# Refining a Minibinder Against a Bacterial DUF6984 Protein

The target was a bacterial DUF6984 domain-containing protein.

Target sequence: MPLRKPSPEELRFISFLIREASTKIASKWEDSLMVTSMDDAGLGSLLLYPSGKIVNDREFGRVMFEVEFKDADNVPVVASLNLDQHGELFELDIWKVNFDPLIRFPDV

Starting binder sequence: MEITVEKNGYEIKVLPKREGSIFYGAAVYDKNGKDLLLAVARLDKKTGELTIVAKLIIDPDITDEELDDINDDVLLEAAEEVVDELN

Modelled complex:
Amino acid sequence: MPLRKPSPEELRFISFLIREASTKIASKWEDSLMVTSMDDAGLGSLLLYPSGKIVNDREFGRVMFEVEFKDADNVPVVASLNLDQHGELFELDIWKVNFDPLIRFPDV
Amino acid sequence: MEITVEKNGYEIKVLPKREGSIFYGAAVYDKNGKDLLLAVARLDKKTGELTIVAKLIIDPDITDEELDDINDDVLLEAAEEVVDELN
Repeated sequence: MPLRKPSPEELRFISFLIREASTKIASKWEDSLMVTSMDDAGLGSLLLYPSGKIVNDREFGRVMFEVEFKDADNVPVVASLNLDQHGELFELDIWKVNFDPLIRFPDV
Repeated sequence: MEITVEKNGYEIKVLPKREGSIFYGAAVYDKNGKDLLLAVARLDKKTGELTIVAKLIIDPDITDEELDDINDDVLLEAAEEVVDELN
């Protein structure tokens, strides 16, 4: 799976969730973070690689922060920023209530 | 995979967003198959507790009686049965 830099919009949203969680994350994660889009029919979910490299054998550890927001079409969306079993950024898990693709992340 | 549960005469389809996700979707239909509402539940993997975290009313004519019959407790019961069956 090809790693890519997060878009500015994705990075802003991830940064917002980390700030709201009041969790201290190494300051260099923003420069090193790489992502891949999940195969979720355009919901916007991401696998997160804070080291910038693929790490195997990761599994869900815990929710760092969760938020509900409205998409551009006013449909509710839930997003969860999750950590792996070692406390490292793991995934951004997104569900739009009506199963439609995500139009855009909210202004944060 | 989705699983359908009946509660108070309504059909509630519950499905995980995907394998490994903490989110489960619910779609509620009346006895005639009319779409009433959608909901999302979140599973706390440590405690097994489910919480309704979003809802969308589909039917603009949904009644207070229908909303009482498919309240959050009913939706959570349906979601718990499906989570138990899948795990």

All structures and binding outcomes described here were predicted by computation, and none was measured.

## The central strands and adjoining loop

The first candidate, G25I in the binder's third strand, ranked worse than the parent sequence. Gly25 had only grazed target Trp95, whereas isoleucine pressed against both Trp95 and Phe99. The binder shifted, gaining some contacts but losing the salt bridges from its Arg18 to target Glu91 and Asp93. The added bulk probably displaced it.

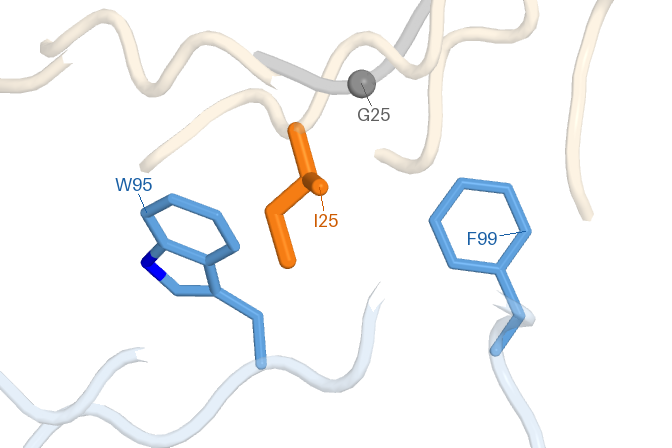
G25I beside target Trp95 and Phe99, with the old side chain gray, the new one orange and target residues blue. Only one of the repeated predictions is pictured each time, with dashes for its possible hydrogen bonds; the description keeps to bonds found in a majority of the models.

R18M/Y24I/G25F ranked far worse, and the binder could not be placed reliably. It removed the charge of loop residue Arg18 and altered two strand residues near target Trp95. Lost salt bridges and crowding at position 25 were both plausible causes.

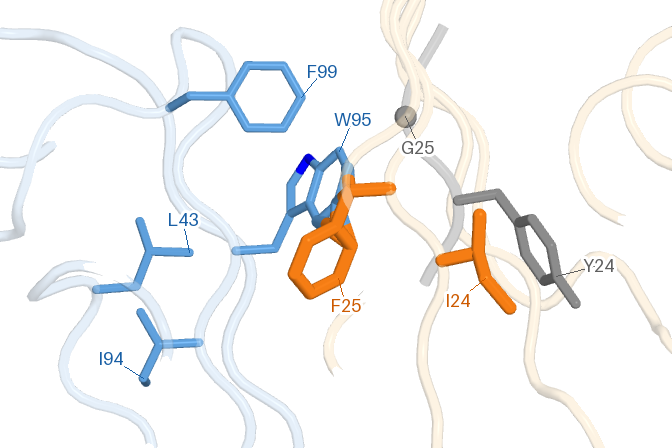
G25F and Y24I near target Leu43, Ile94, Trp95 and Phe99.

I22W/V53W was predicted to impair binding severely. In the parent sequence, loop residue Ile22 rested on target Phe60, and Val53, in the fifth strand, on target Val78. Tryptophan may have been too large at either site, but no dependable pose emerged to show this.

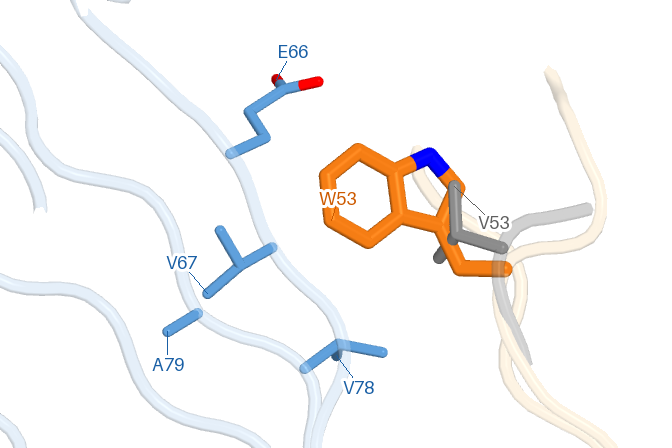
V53W near target Glu66, Val67, Val78 and Ala79.

F23L/V40M ranked worse and left the binding mode uncertain. From the third strand, binder Phe23 had lain against target Val78, Ser80, Asp93 and Trp95, while Val40, in the fourth, met target Trp95 and Val97. Either losing the flat ring or lengthening the valine could have spoiled that fit.

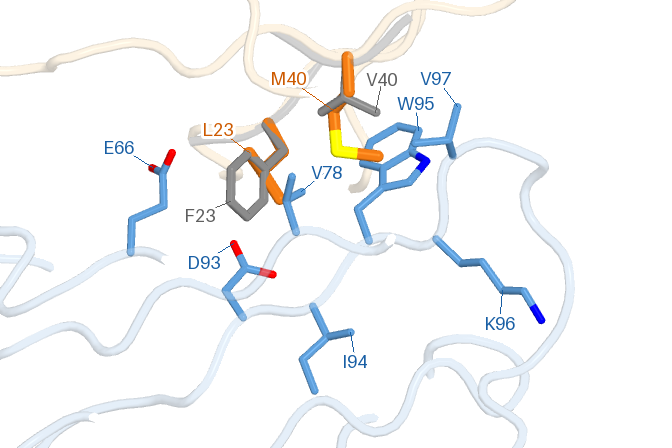
F23L/V40M laid onto the earlier design's pose, near target Val78, Asp93, Trp95 and Val97.

K17I/F23L/L38V also ranked worse, again without a trustworthy pose. Besides removing the ring, it shortened Leu38, a fourth-strand neighbor of target Val97 and Asn98, and replaced the loop lysine that paired with target Asp40 and Asp93. These effects could not be separated.

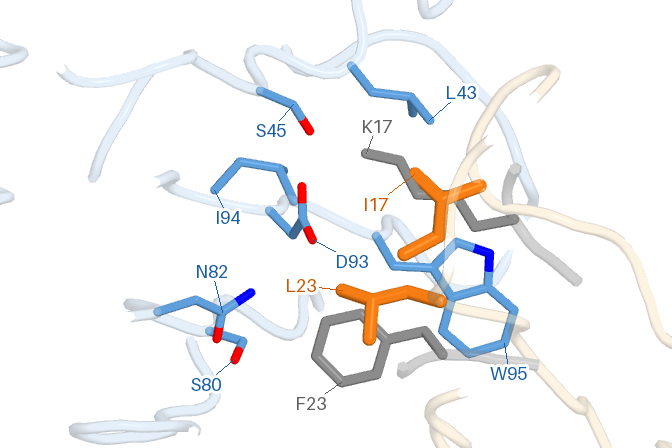
K17I and F23L near target Leu43, Ser80, Asp93 and Trp95.

The conservative substitution K17R left the ranking about unchanged. Arginine kept the packing against target Asp40, Leu43 and Trp95, but lost lysine's salt bridges and its hydrogen bonds to target Ser45 and the Ile94 backbone. Those polar links may have offered little net benefit, although a new contact between binder Leu56 and target Pro76 could have compensated.

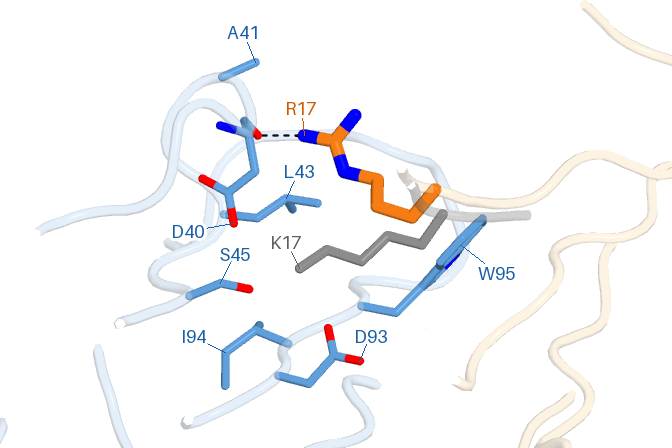
K17R among target Asp40, Leu43, Ser45, Asp93 and Trp95.

K17A/S21T/Y24T was predicted to impair binding. Ala17 made no lasting contact, Thr21 leaned on target Asp93 without the loop serine's hydrogen bond, and position 24 stayed peripheral. Binder Arg18 also lost its salt bridges. A new hydrogen bond from the binder's Ile22 backbone to Asp93 apparently did not offset these losses.

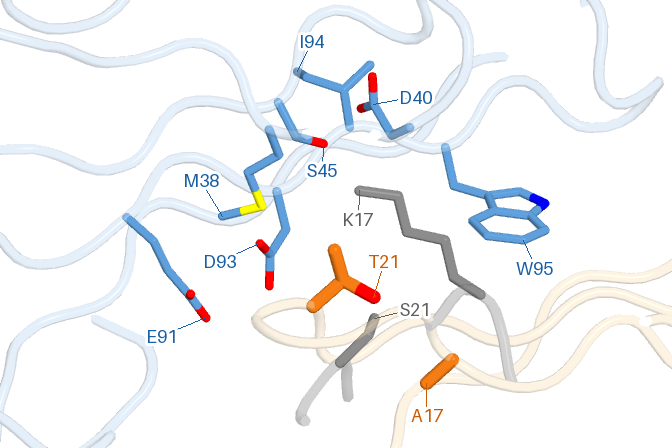
K17A and S21T near target Asp40, Glu91, Asp93 and Trp95.

With G25W/K55I, the candidate ranked far worse and had no credible placement. Both original strand residues had only skimmed the target, Lys55 near its Pro76 and Val97. Every candidate that enlarged Gly25 had ranked lower, suggesting limited room there, though only G25I tested that position alone.

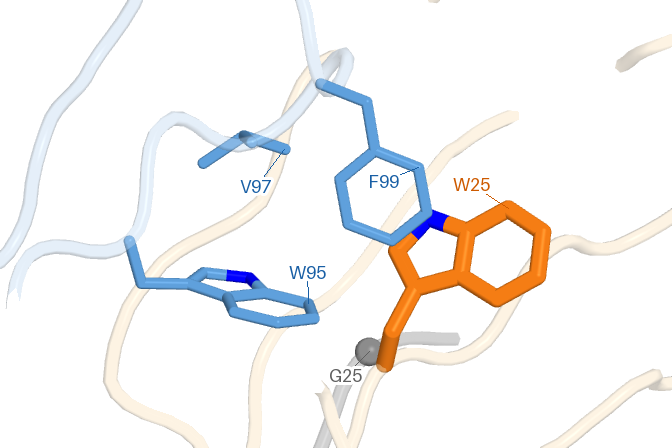
G25W beside target Trp95, Val97 and Phe99.

The loop substitutions R18S/I22V ranked worse. Val22 retained the contact with target Phe60 and added a backbone hydrogen bond to Asp93. Ser18, however, replaced neither arginine's packing on target Met38 nor its salt bridges, making it the likelier cause.

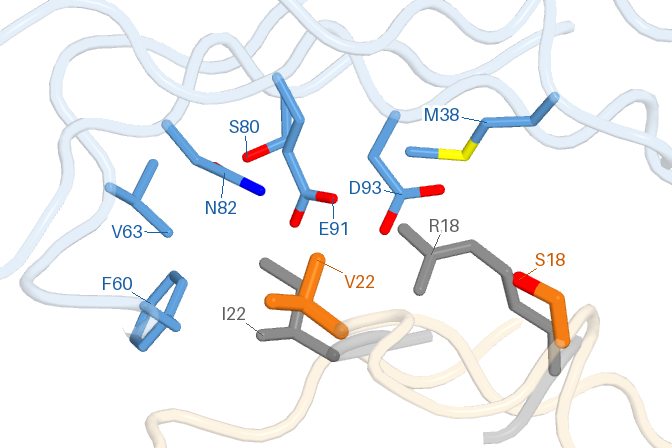
R18S/I22V near target Met38, Phe60, Glu91 and Asp93.

On its own, V40M was predicted to impair binding. Methionine still reached target Trp95 but no longer met Val97. Compact, branched valine, which generally suits strands, seemed better shaped to touch both.

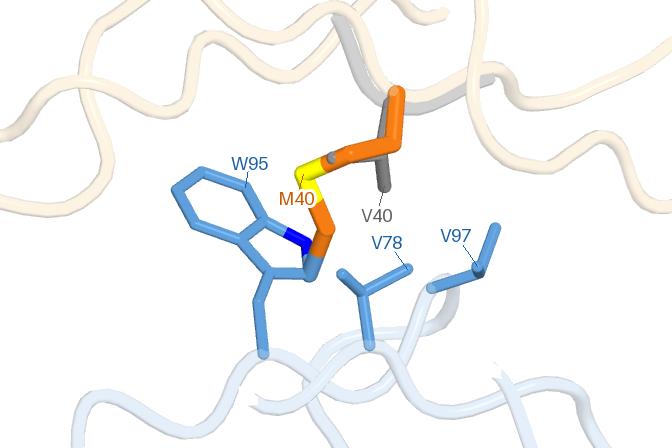
V40M beside target Val78, Trp95 and Val97.

## The loop at the rim

K46L ranked about level with the parent sequence, which therefore remained the starting design. Binder Lys46 had just brushed target Gly61 and Arg62, and leucine found no consistent partner. This loop position probably contributed little.

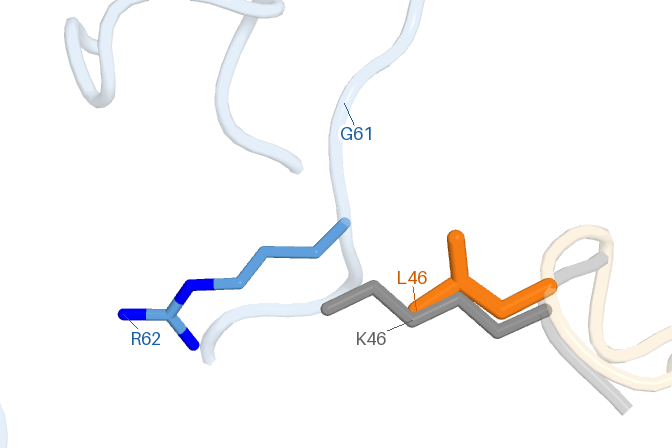
K46L near target Gly61 and Arg62.

## The surface around target Ser80 and Asp93

F23Y ranked better and became the parent sequence. Tyrosine preserved the ring's packing against target Val78, Asp93 and Trp95 while adding hydrogen bonds to Glu66 and Ser80. Binder Leu56 also picked up target Pro76. The hydroxyl appeared to satisfy polar groups bordering a hydrophobic patch without sacrificing the aromatic fit.

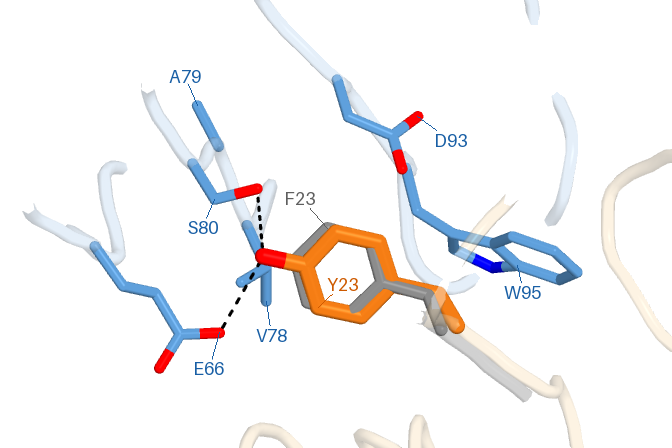
F23Y among target Glu66, Val78, Ser80, Asp93 and Trp95.

In this background, K17A was predicted to improve binding and was kept. Alanine gave up lysine's polar network and touched only target Trp95, while the backbone of binder Ile22 gained a hydrogen bond to target Asp93. Burying a charge means stripping away water, a cost that lysine's salt bridges may not have repaid. The earlier decline with K17A/S21T/Y24T thus probably reflected the accompanying substitutions or the absence of Tyr23.

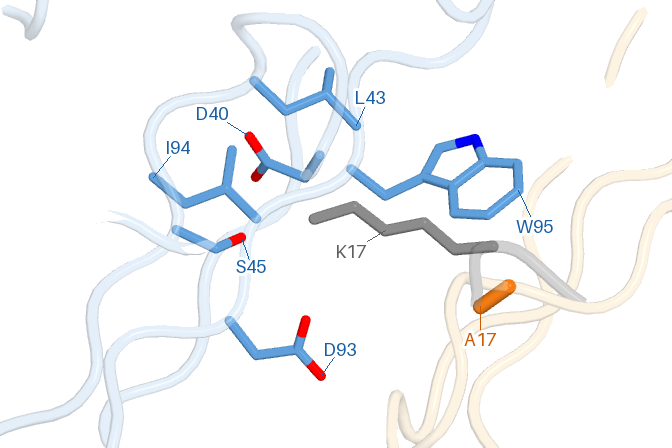
K17A near target Asp40, Ser45, Asp93 and Trp95.

Y23R/R42A/K45Y ranked far worse, yielding no convincing complex. It removed the tyrosine ring, deleted the salt bridge from fourth-strand Arg42 to target Glu66, and altered a loop contact with target Phe60. Replacing both partners of Glu66 may have been costly, but no single substitution could be blamed.

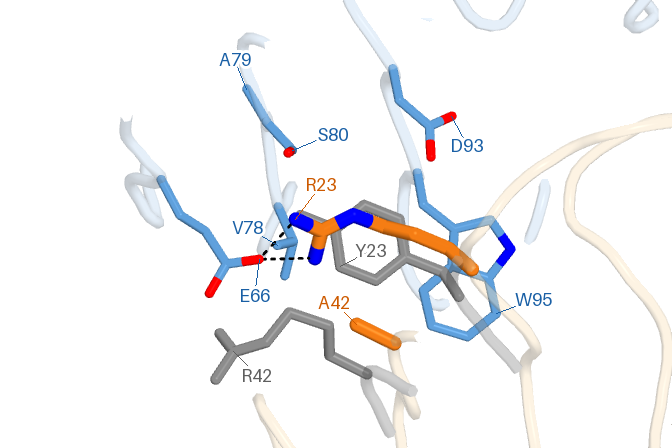
Y23R and R42A near target Glu66, Val78, Ser80 and Trp95.

## The patch around target Val97

L38N made no appreciable difference to the ranking and was not retained. Asparagine stayed against target Val97 and hydrogen-bonded to its backbone, but lost contact with Asn98. Elsewhere, binder Tyr23 gained packing on target Ala79 and Ser80, and binder Ala27 on target Phe99. The gains and losses seemed to cancel.

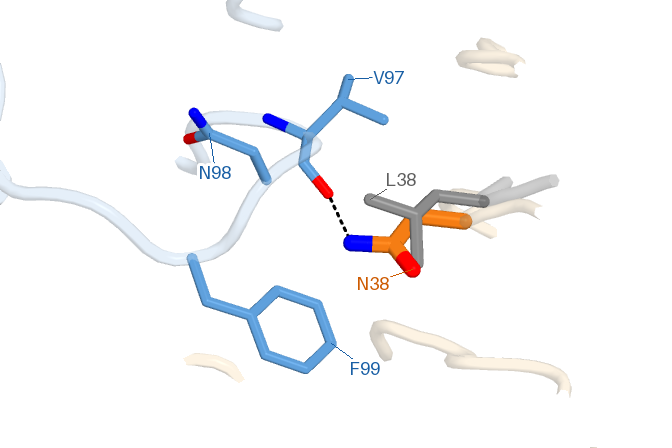
L38N beside target Val97, Asn98 and Phe99.

L38N/A54L/E80R ranked better, and all three substitutions were carried forward. Ala54, in the fifth strand, had scarcely reached the target, whereas leucine settled against its Glu68, Pro76, Val77, Val78 and Val97. Binder Asn38 behaved as before, and position 80, in the second helix, made no stable contact with either side chain. Filling this largely hydrophobic patch was the likeliest explanation, although A54L was never tested alone.

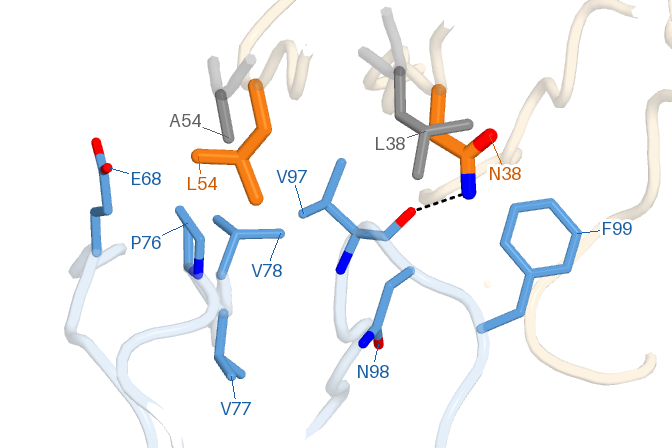
A54L and L38N near target Glu68, Pro76, Val78, Val97 and Asn98.

## Contacts with target Met38 and Val97

R18H/L56I was predicted to improve binding and was adopted. His18 kept contact with target Met38, gave up Asp40, and exchanged arginine's salt bridges for packing and a hydrogen bond at Asp93. Ile56, in the fifth strand, met target Val97 as leucine had, and binder Asn38 gained contact with target Asn98. Unlike serine, histidine may have been large enough to keep the loop engaged, but neither substitution was isolated.

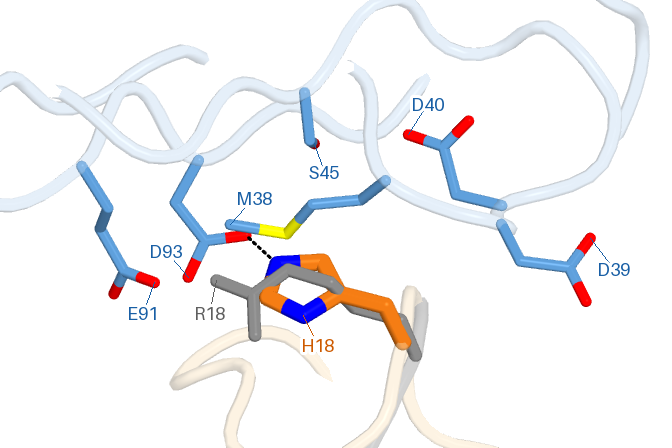
R18H near target Met38, Asp40, Glu91 and Asp93.

## The interface as a whole

The best design carried K17A/R18H/F23Y/L38N/A54L/L56I/E80R. It ranked far better than the starting sequence, and its interface was predicted with confidence.

Final binder sequence: MEITVEKNGYEIKVLPAHEGSIYYGAAVYDKNGKDLLNAVARLDKKTGELTIVLKIIIDPDITDEELDDINDDVLLEAAREVVDELN

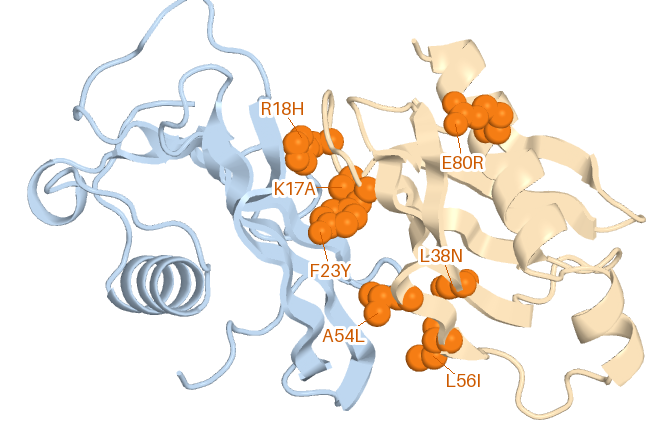
The final complex, with the target pale blue, the binder pale orange and side chains that differ from the start as orange spheres.

The predictions favored a binder that covered target Val78, Trp95 and Val97 with closely fitting side chains while bonding to nearby Glu66, Ser80 and Asp93. The clearest evidence supported tyrosine at binder position 23 and, alongside it, a small residue at 17. Valine was preferred to methionine at 40, and leucine at 54 probably extended the hydrophobic contact.

In the binder's loop, the favored designs engaged target Asp93 through Ser21, the Ile22 backbone and a sizable polar residue at 18. They also retained Arg42 opposite target Glu66, and Ile22 and Lys45 against target Phe60, though these were not tested individually.

The predictions argued against bulk at binder position 25. Less directly, from combined substitutions, they disfavored paired tryptophans at 22 and 53, serine at 18 and removal of the aromatic ring at 23.